Scientist: The target is a helix-turn-helix domain-containing protein from Gammaproteobacteria, possibly just one domain of it.

Target: IPADPLVGIHEHPAQPWSLESLAARAGMSRSAFARSFHDTVGCTPGQYLQDWRIALVQRGLRQGRPLKQLADEVGYAGEAALSRAFKAQVGHSPRMWRKSSL

Starting nanobody, numbered sequentially: QVQLQESGGGLVQAGGSLRLSCAASGSTLGIKFMGWYRQAPGKEREQVAGIVLFDDTIYADSVKGRFTISRDNDTVYLQMNSLKPEDTAVYYCAARTWGSSGSSDSADYWGQGTQVTVSS

Predicted structure:
């Protein structure tokens, strides 16, 4: 798989990436990209994007940054939307995760 | 599919040092983070140290200042200094992959474990 779609997600996590825009960045058709991405990374591009955004939030929470700022920086509509996505992906609310995480 | 192989455990006197290694192979591009857990007899498995996003490191309070996690490509190391009898446990290498969901207390892949015994 070309590296360009991963670089795009990593450098611009708030951008409203789609399967189409990521595939175009790789120079591939939508279906070929989706297949190649899953075979290489082990999940879909959408799953990767969401997991990357949540990982950035986790880093920001360890640094003591407010959840509202983090939501904006990684492309969530607001703190409530990020909190729901965080709990769904991580298994704990951001508040609980911060208290119990290493 | 990810495989994890630990090495470096053993018996050491209190105050001594050990270095654990964990080599990852297989689909390593899918690895989100790697780390070390330990389980002492009669206790629950606990996270000891991890390498997370951007090679940032995290540590349990009980080991801060004594243990150092580092990474070289697909191999992760745990340097354990100033060991105490309380550090006696089976140490497990663990990895979590991108796109998985669930509690941050779990991992997707585990090594077989390596015994660390610290005598007083």
């Amino acid at each position: 798989i070309p590296a360009d779609p991963l670089v795009g997600i990593h450098e611009h996590p708030a951008q409203p990436w789609s399967l189409e825009s990521l595939a175009a960045r790789a120079g591939m058709s939508r279906s070929a990209f989706a297949r190649s991405f899953h075979d290489t990374v082990g999940c879909t591009p959408g799953q990767y994007l969401q997991d990357w955004r949540i990982a950035l939030v986790q880093r920001g929470l360890r640094q003591g940054r407010p959840l509202k700022q983090l939501a904006d920086e990684v492309g969530y509509a607001g703190e409530a939307a990020l909190s729901r996505a965080f709990k769904a992906q991580v298994g704990h609310s951001p508040r609980m995760w911060r208290k119990s995480s290493l | 599919q990810v495989q994890l192989q630990e090495s470096g455990g053993g018996l050491v006197q209190a105050g001594g040092s050990l270095r654990l290694s964990c080599a990852a192979s297989g689909s390593t591009l899918g690895i989100k983070f790697m780390g070390w857990y330990r389980q002492a007899p009669g206790k629950e498995r606990e996270q000891v140290a991890g390498i997370v996003l951007f090679d940032d490191t995290i540590y349990a309070d009980s080991v801060k200042g004594r243990f150092t996690i580092s990474r070289d490509n697909d191999t992760v190391y745990l340097q354990m200094n100033s060991l105490k009898p309380e550090d006696t446990a089976v140490y497990y290498c663990a990895a979590r992959t991108w796109g998985s969901s669930g509690s941050s207390d779990s991992a997707d892949y585990w090594g077989q474990g390596t015994q660390v015994t610290v005598s007083s």

Every structure and binding effect here is computed rather than measured.

What does S101L do in the binder's CDR3?

Colleague: It is a predicted loss. The serine only grazes target Q89, and with leucine the complex cannot be modelled confidently. The starting design remains the reference.

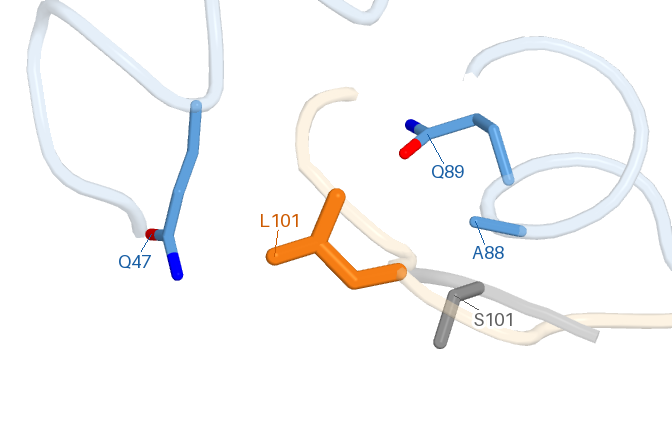
S101L near target Q47, A88 and Q89, with the old side chain gray, the new one orange and the target blue, as in all close-ups. The close-ups each come from a single predicted structure, whose polar contacts are dashed; the text follows the consensus of the predictions, so the two can differ.

Scientist: And V52W, in CDR2?

Colleague: That brings a large predicted gain. Valine hardly reaches target R62, whereas tryptophan lies against target Q58, V90 and W97. The pose shifts: binder T57 gains a backbone hydrogen bond to target R62, while binder D56 trades its salt bridge with target R59 for packing on target W97. The broad ring probably covers a largely nonpolar patch that valine cannot reach. This mutant becomes the reference.

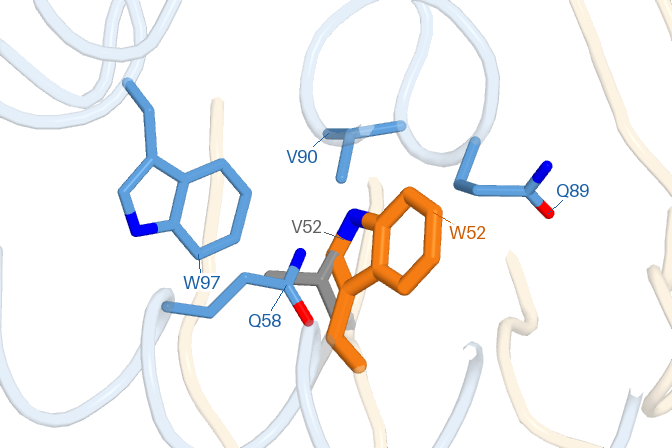
V52W with target Q58, V90 and W97, the old binder overlaid on the new pose.

Scientist: What about K32R/T57I, in CDR1 and CDR2?

Colleague: The pair is expected to hurt badly. Arginine keeps lysine's salt bridge to target D51 and adds a hydrogen bond to target Q89, and isoleucine keeps the backbone bond to target R62. Elsewhere, binder K64 and G102 lose hydrogen bonds to the backbone of target K99 and A88, respectively. Neither change can be blamed individually.

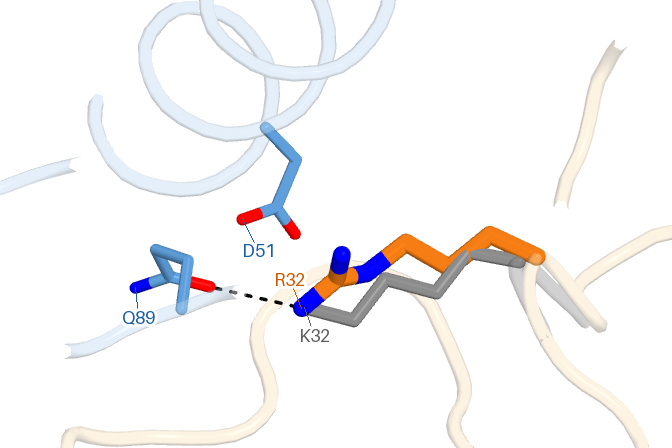
K32R beside target D51 and Q89.

Scientist: How does G102Q fare in CDR3?

Colleague: It is a far poorer predicted binder. The glycine makes a backbone-to-backbone hydrogen bond with target A88, and the mutant has no reliable pose. A side chain might disturb the loop's shape there.

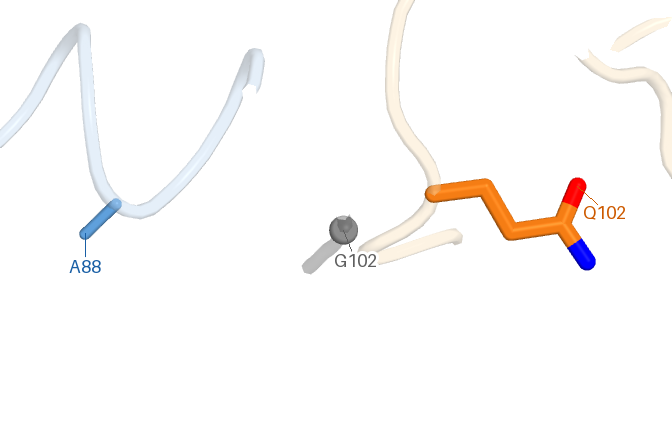
G102Q beside target A88.

Scientist: Suppose CDR2 carries L53F.

Colleague: The prediction is a loss. Phenylalanine packs on target W52, as leucine does, but the pose moves. Despite some new contacts, binder W52 leaves target V90 and W97, and binder F54 leaves target W52. The bigger ring seems to displace its neighbours.

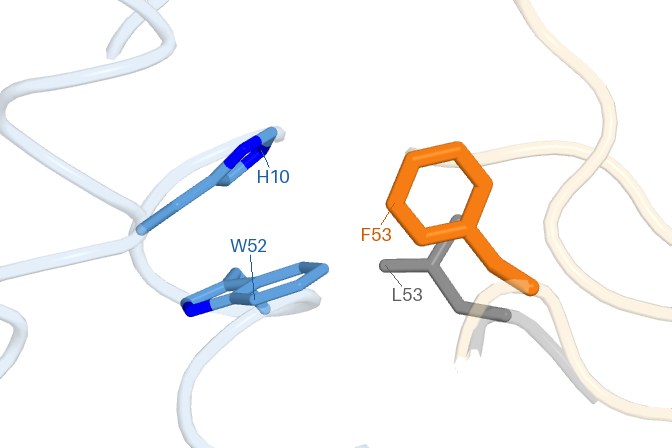
L53F near target H10 and W52, the old binder overlaid on the new pose.

Scientist: What happens with Y59T/G99S?

Colleague: A large predicted loss. In the reference, the backbone of CDR2's Y59 bonds to that of target S100 and L102, and the backbone of CDR3's G99 bonds to target D51. The mutant gives no trustworthy pose, and either change could be responsible.

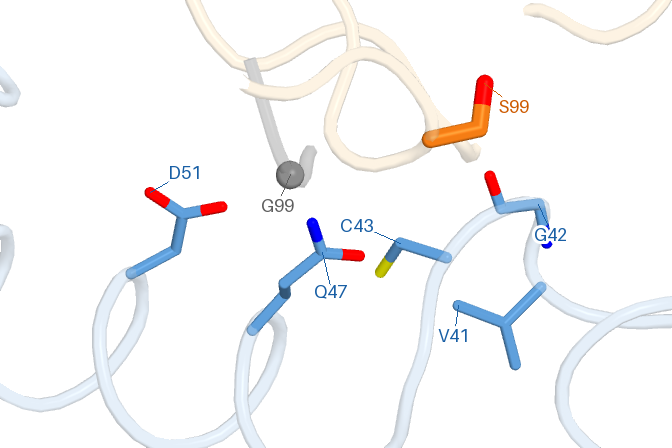
G99S near target C43, Q47 and D51, overlaid on the reference pose.

Scientist: And F54W, in CDR2?

Colleague: It is expected to hurt considerably. Phenylalanine nestles among target W52, A55, L56 and R59, while the tryptophan mutant cannot be placed with confidence. That mostly hydrophobic site may not accommodate a double ring.

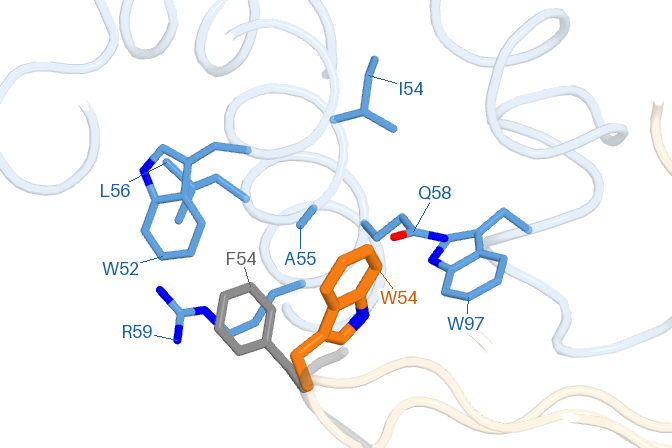
F54W among target W52, A55, L56 and R59, overlaid on the reference pose.

Scientist: What does L53A do?

Colleague: It makes a poorer predicted binder. Leucine's contact with target W52 goes, and alanine finds no lasting partner. The pose shifts, moving binder W52 off target Q58, V90 and W97 and onto target A55 and R62. Since both larger and smaller side chains unseat that tryptophan, leucine may be the right size to steady the loop.

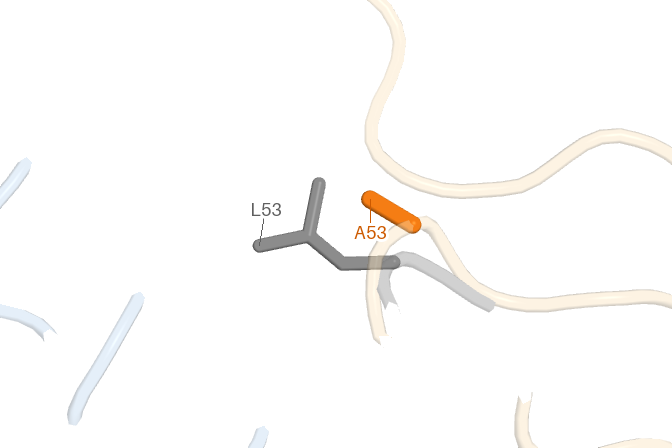
L53A, the old binder overlaid on the new pose, with no target residue near enough to draw.

Scientist: How about W52E in the binder?

Colleague: The predicted loss is large. The ring that covers target Q58, V90 and W97 is gone, and no dependable pose emerges. A smaller, charged side chain presumably suits that patch poorly.

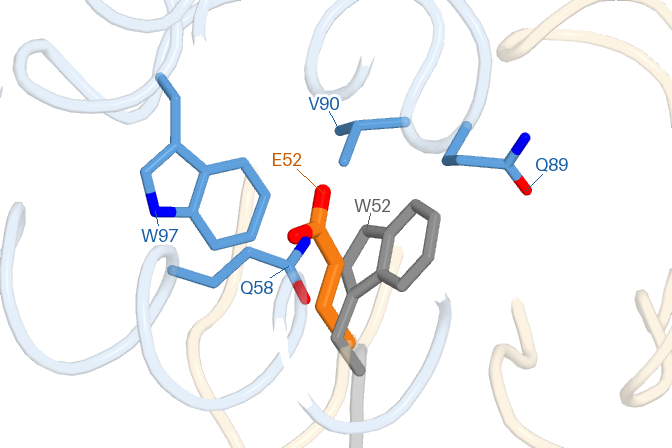
W52E near target Q58, V90 and W97, overlaid on the reference pose.

Scientist: And Y59L/S104L, in CDR2 and CDR3?

Colleague: Together they are expected to hurt. Binder L59 retains the backbone bonds to target S100 and L102, and binder L104 rests on target G91 and H92, which serine only brushes. These contacts don't explain the loss.

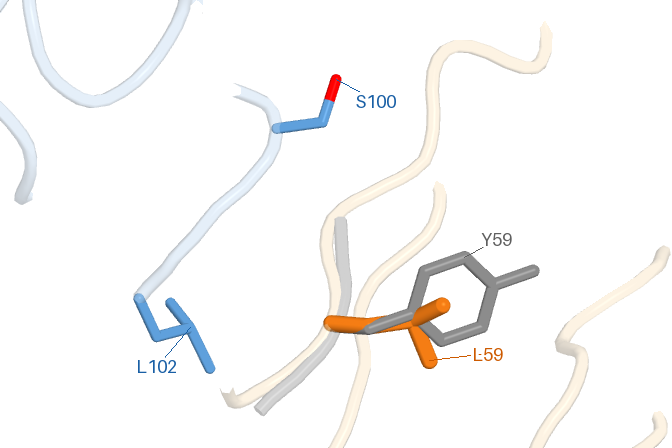
Y59L beside target S100 and L102.

Scientist: What comes of F54I?

Colleague: A much poorer predicted binder, with no convincing pose. Isoleucine is hydrophobic too, but branched rather than flat. Taken with F54W, this suggests that the site around target W52, A55, L56 and R59 selects for phenylalanine's shape and size.

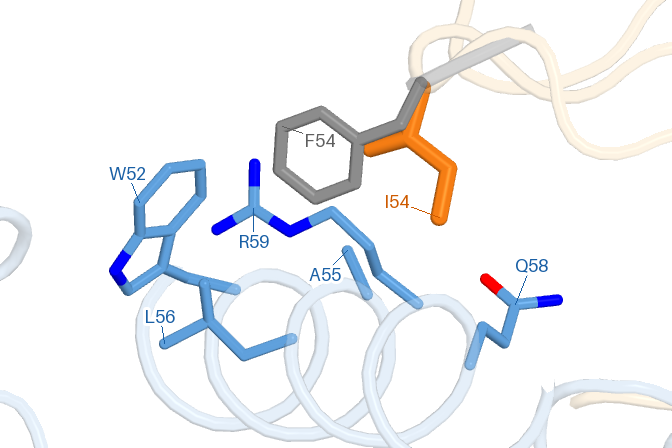
F54I among target W52, A55, L56 and R59, overlaid on the reference pose.

Scientist: Take T57I/I58S, both in CDR2.

Colleague: That is a large predicted loss. In the reference, threonine's backbone bonds to target R62, and isoleucine packs against target H92, W97, S100, S101 and L102. The mutant's placement is uncertain. Serine plausibly leaves that space underfilled, but T57I also appears in another unfavorable pair and may contribute.

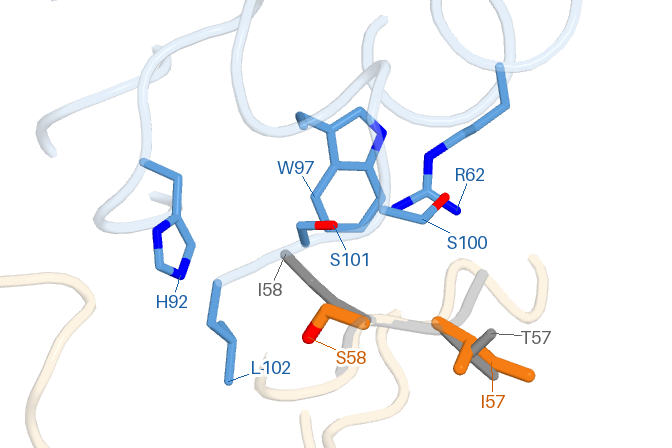
T57I/I58S near target R62, H92, W97 and L102, overlaid on the reference pose.

Scientist: What about D56E, in the same loop?

Colleague: Predicted binding is essentially unchanged, so the reference stays. Aspartate packs on target W97; the longer glutamate also reaches target R59 and R62, forming a salt bridge with the latter. Binder L53 gains contact with target A55. The cost of ordering and desolvating a flexible charged side chain may cancel the benefit.

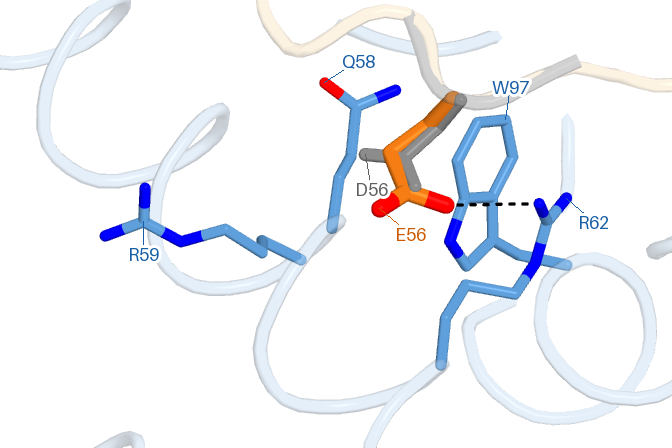
D56E with target R59, R62 and W97.

Scientist: And G99Y, in CDR3?

Colleague: It is expected to hurt a great deal. Glycine's backbone bonds to target D51, and with tyrosine no pose is credible. Such a close approach may leave little room for a side chain.

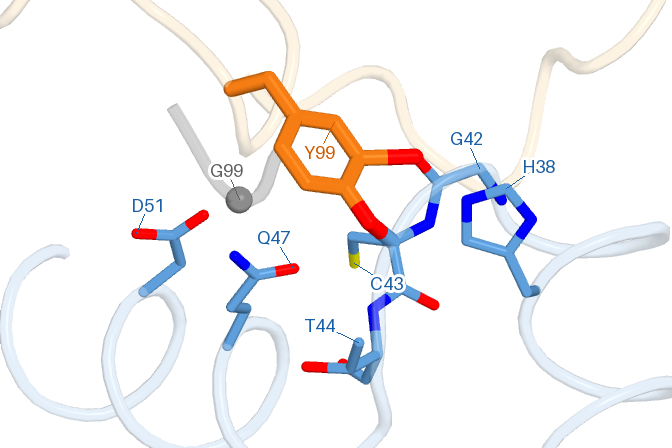
G99Y near target C43, Q47 and D51.

Scientist: How does G99S/S101L do?

Colleague: The prediction shows a large loss, again without a reliable pose. Binder G99 provides the bond to target D51, while binder S101 only skims target A88 and Q89. Every mutant replacing this glycine fares badly, but S101L alone is unfavorable in the starting design, so both may contribute.

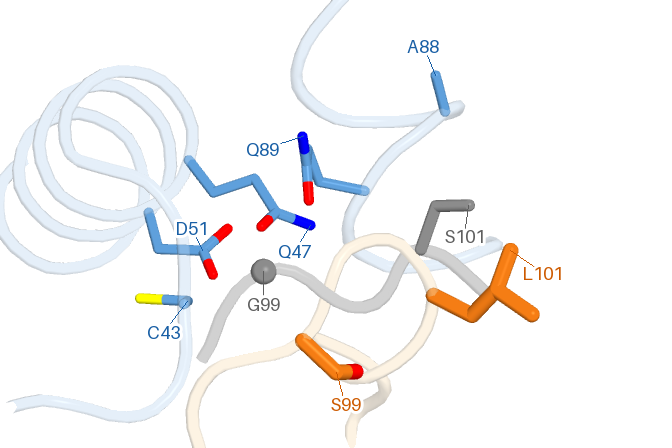
G99S/S101L near target D51, A88 and Q89.

Scientist: What does G102Y do?

Colleague: It is a poorer predicted binder. Tyrosine keeps glycine's backbone bond to target A88 and adds packing on target V90 and G91, so the contacts don't account for the result. A side chain can evidently fit, but both this and G102Q may sacrifice useful backbone flexibility.

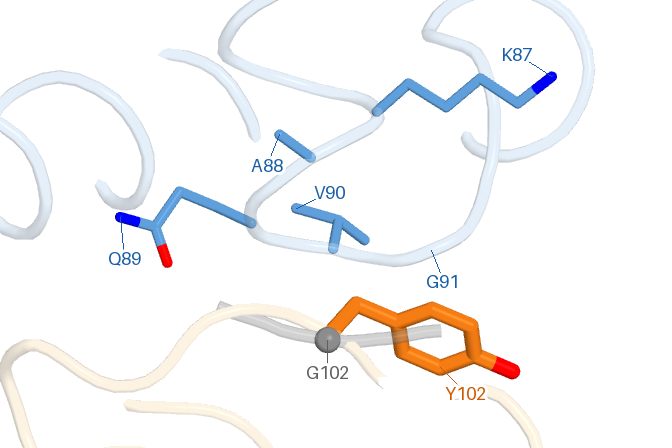
G102Y beside target A88, V90 and G91.

Scientist: And W52Y in the binder?

Colleague: It is expected to hurt substantially. Tyrosine touches the same target residues, Q58, V90 and W97, and even adds a hydrogen bond to the backbone of V90. Perhaps tryptophan's larger surface matters more than that bond.

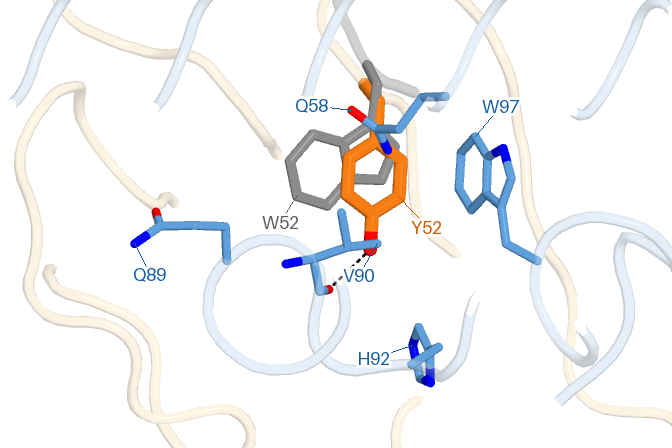
W52Y with target Q58, V90 and W97.

Scientist: What happens with D56N?

Colleague: That is a predicted gain. Asparagine packs on target W97 just as aspartate does, and binder L53 picks up target A55. D56E adds that contact too without helping, so the likelier explanation is that a neutral amide sits more comfortably against the ring than a carboxylate. This mutant is now the reference.

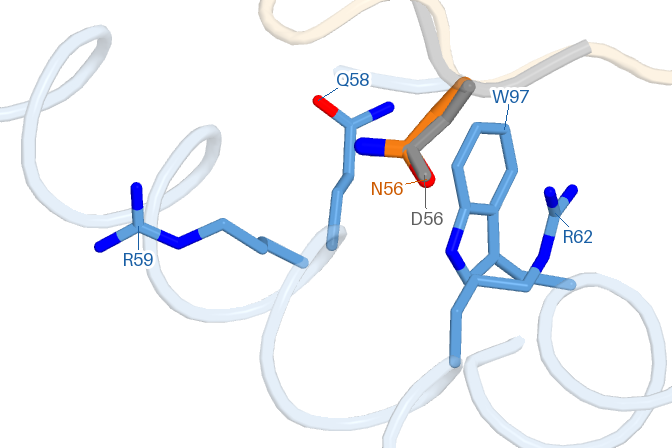
D56N near target R59, R62 and W97.

Scientist: And G30M/W98F, in CDR1 and CDR3?

Colleague: The pair makes a better predicted binder. Glycine has no stable contact, whereas methionine reaches target V41 and Y48. Phenylalanine keeps tryptophan's packing on target Y48 and D51 but gives up target W52, and the binder's framework Q47 loses a hydrogen bond to target H92. The added hydrophobic contact may outweigh those losses, though neither change is tested alone. Both are carried forward.

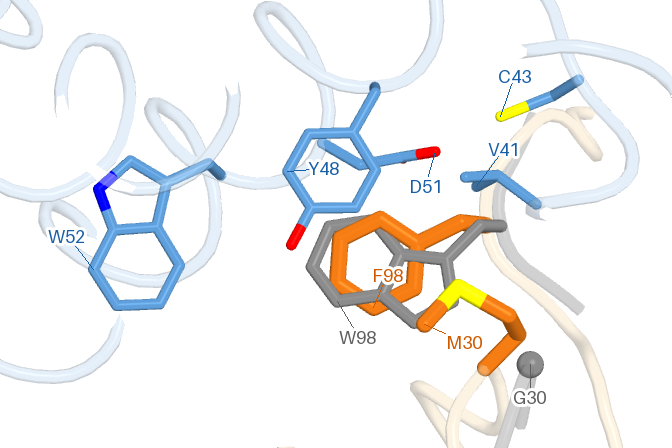
G30M/W98F with target V41, Y48, D51 and W52.

Scientist: Which design comes out best overall?

Colleague: The one carrying G30M/V52W/D56N/W98F. It is a far better predicted binder than the start, with a confidently modelled interface.

Its sequence: QVQLQESGGGLVQAGGSLRLSCAASGSTLMIKFMGWYRQAPGKEREQVAGIWLFDNTIYADSVKGRFTISRDNDTVYLQMNSLKPEDTAVYYCAARTFGSSGSSDSADYWGQGTQVTVSS

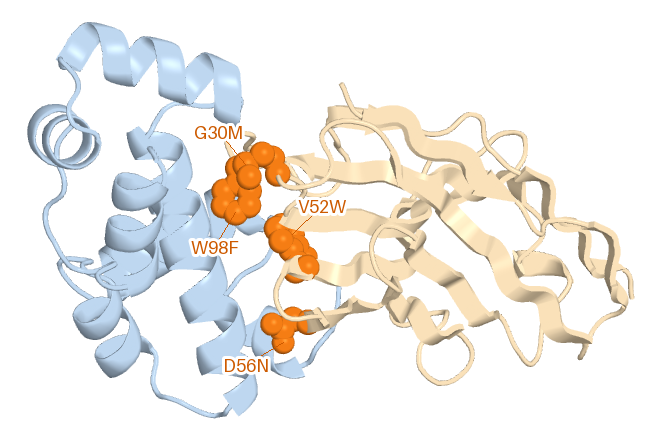
The final complex, with the target pale blue, the binder pale orange and side chains that differ from the start as orange spheres.

Scientist: So what does this target want from a binder?

Colleague: The predictions favor a closely fitted, largely hydrophobic CDR2. Binder position 52 does best with tryptophan against target Q58, V90 and W97, and position 54 with phenylalanine among target W52, A55, L56 and R59. They also favor leucine at 53 and neutral asparagine at 56. Binder I58 packs against the target's C-terminal stretch, flanked by backbone bonds from binder T57 and Y59.

Around target D51, the favored arrangement keeps binder K32 for the salt bridge and G99 for the backbone bond. Binder M30 and F98, supported only as a pair, pack on target Y48.

The predictions argue against shrinking or charging binder position 52, resizing 53 or 54, replacing the glycines at 99 and 102, or putting leucine at 101. Nor do they reliably reward an extra hydrogen bond or salt bridge; good shape fit appears to matter more.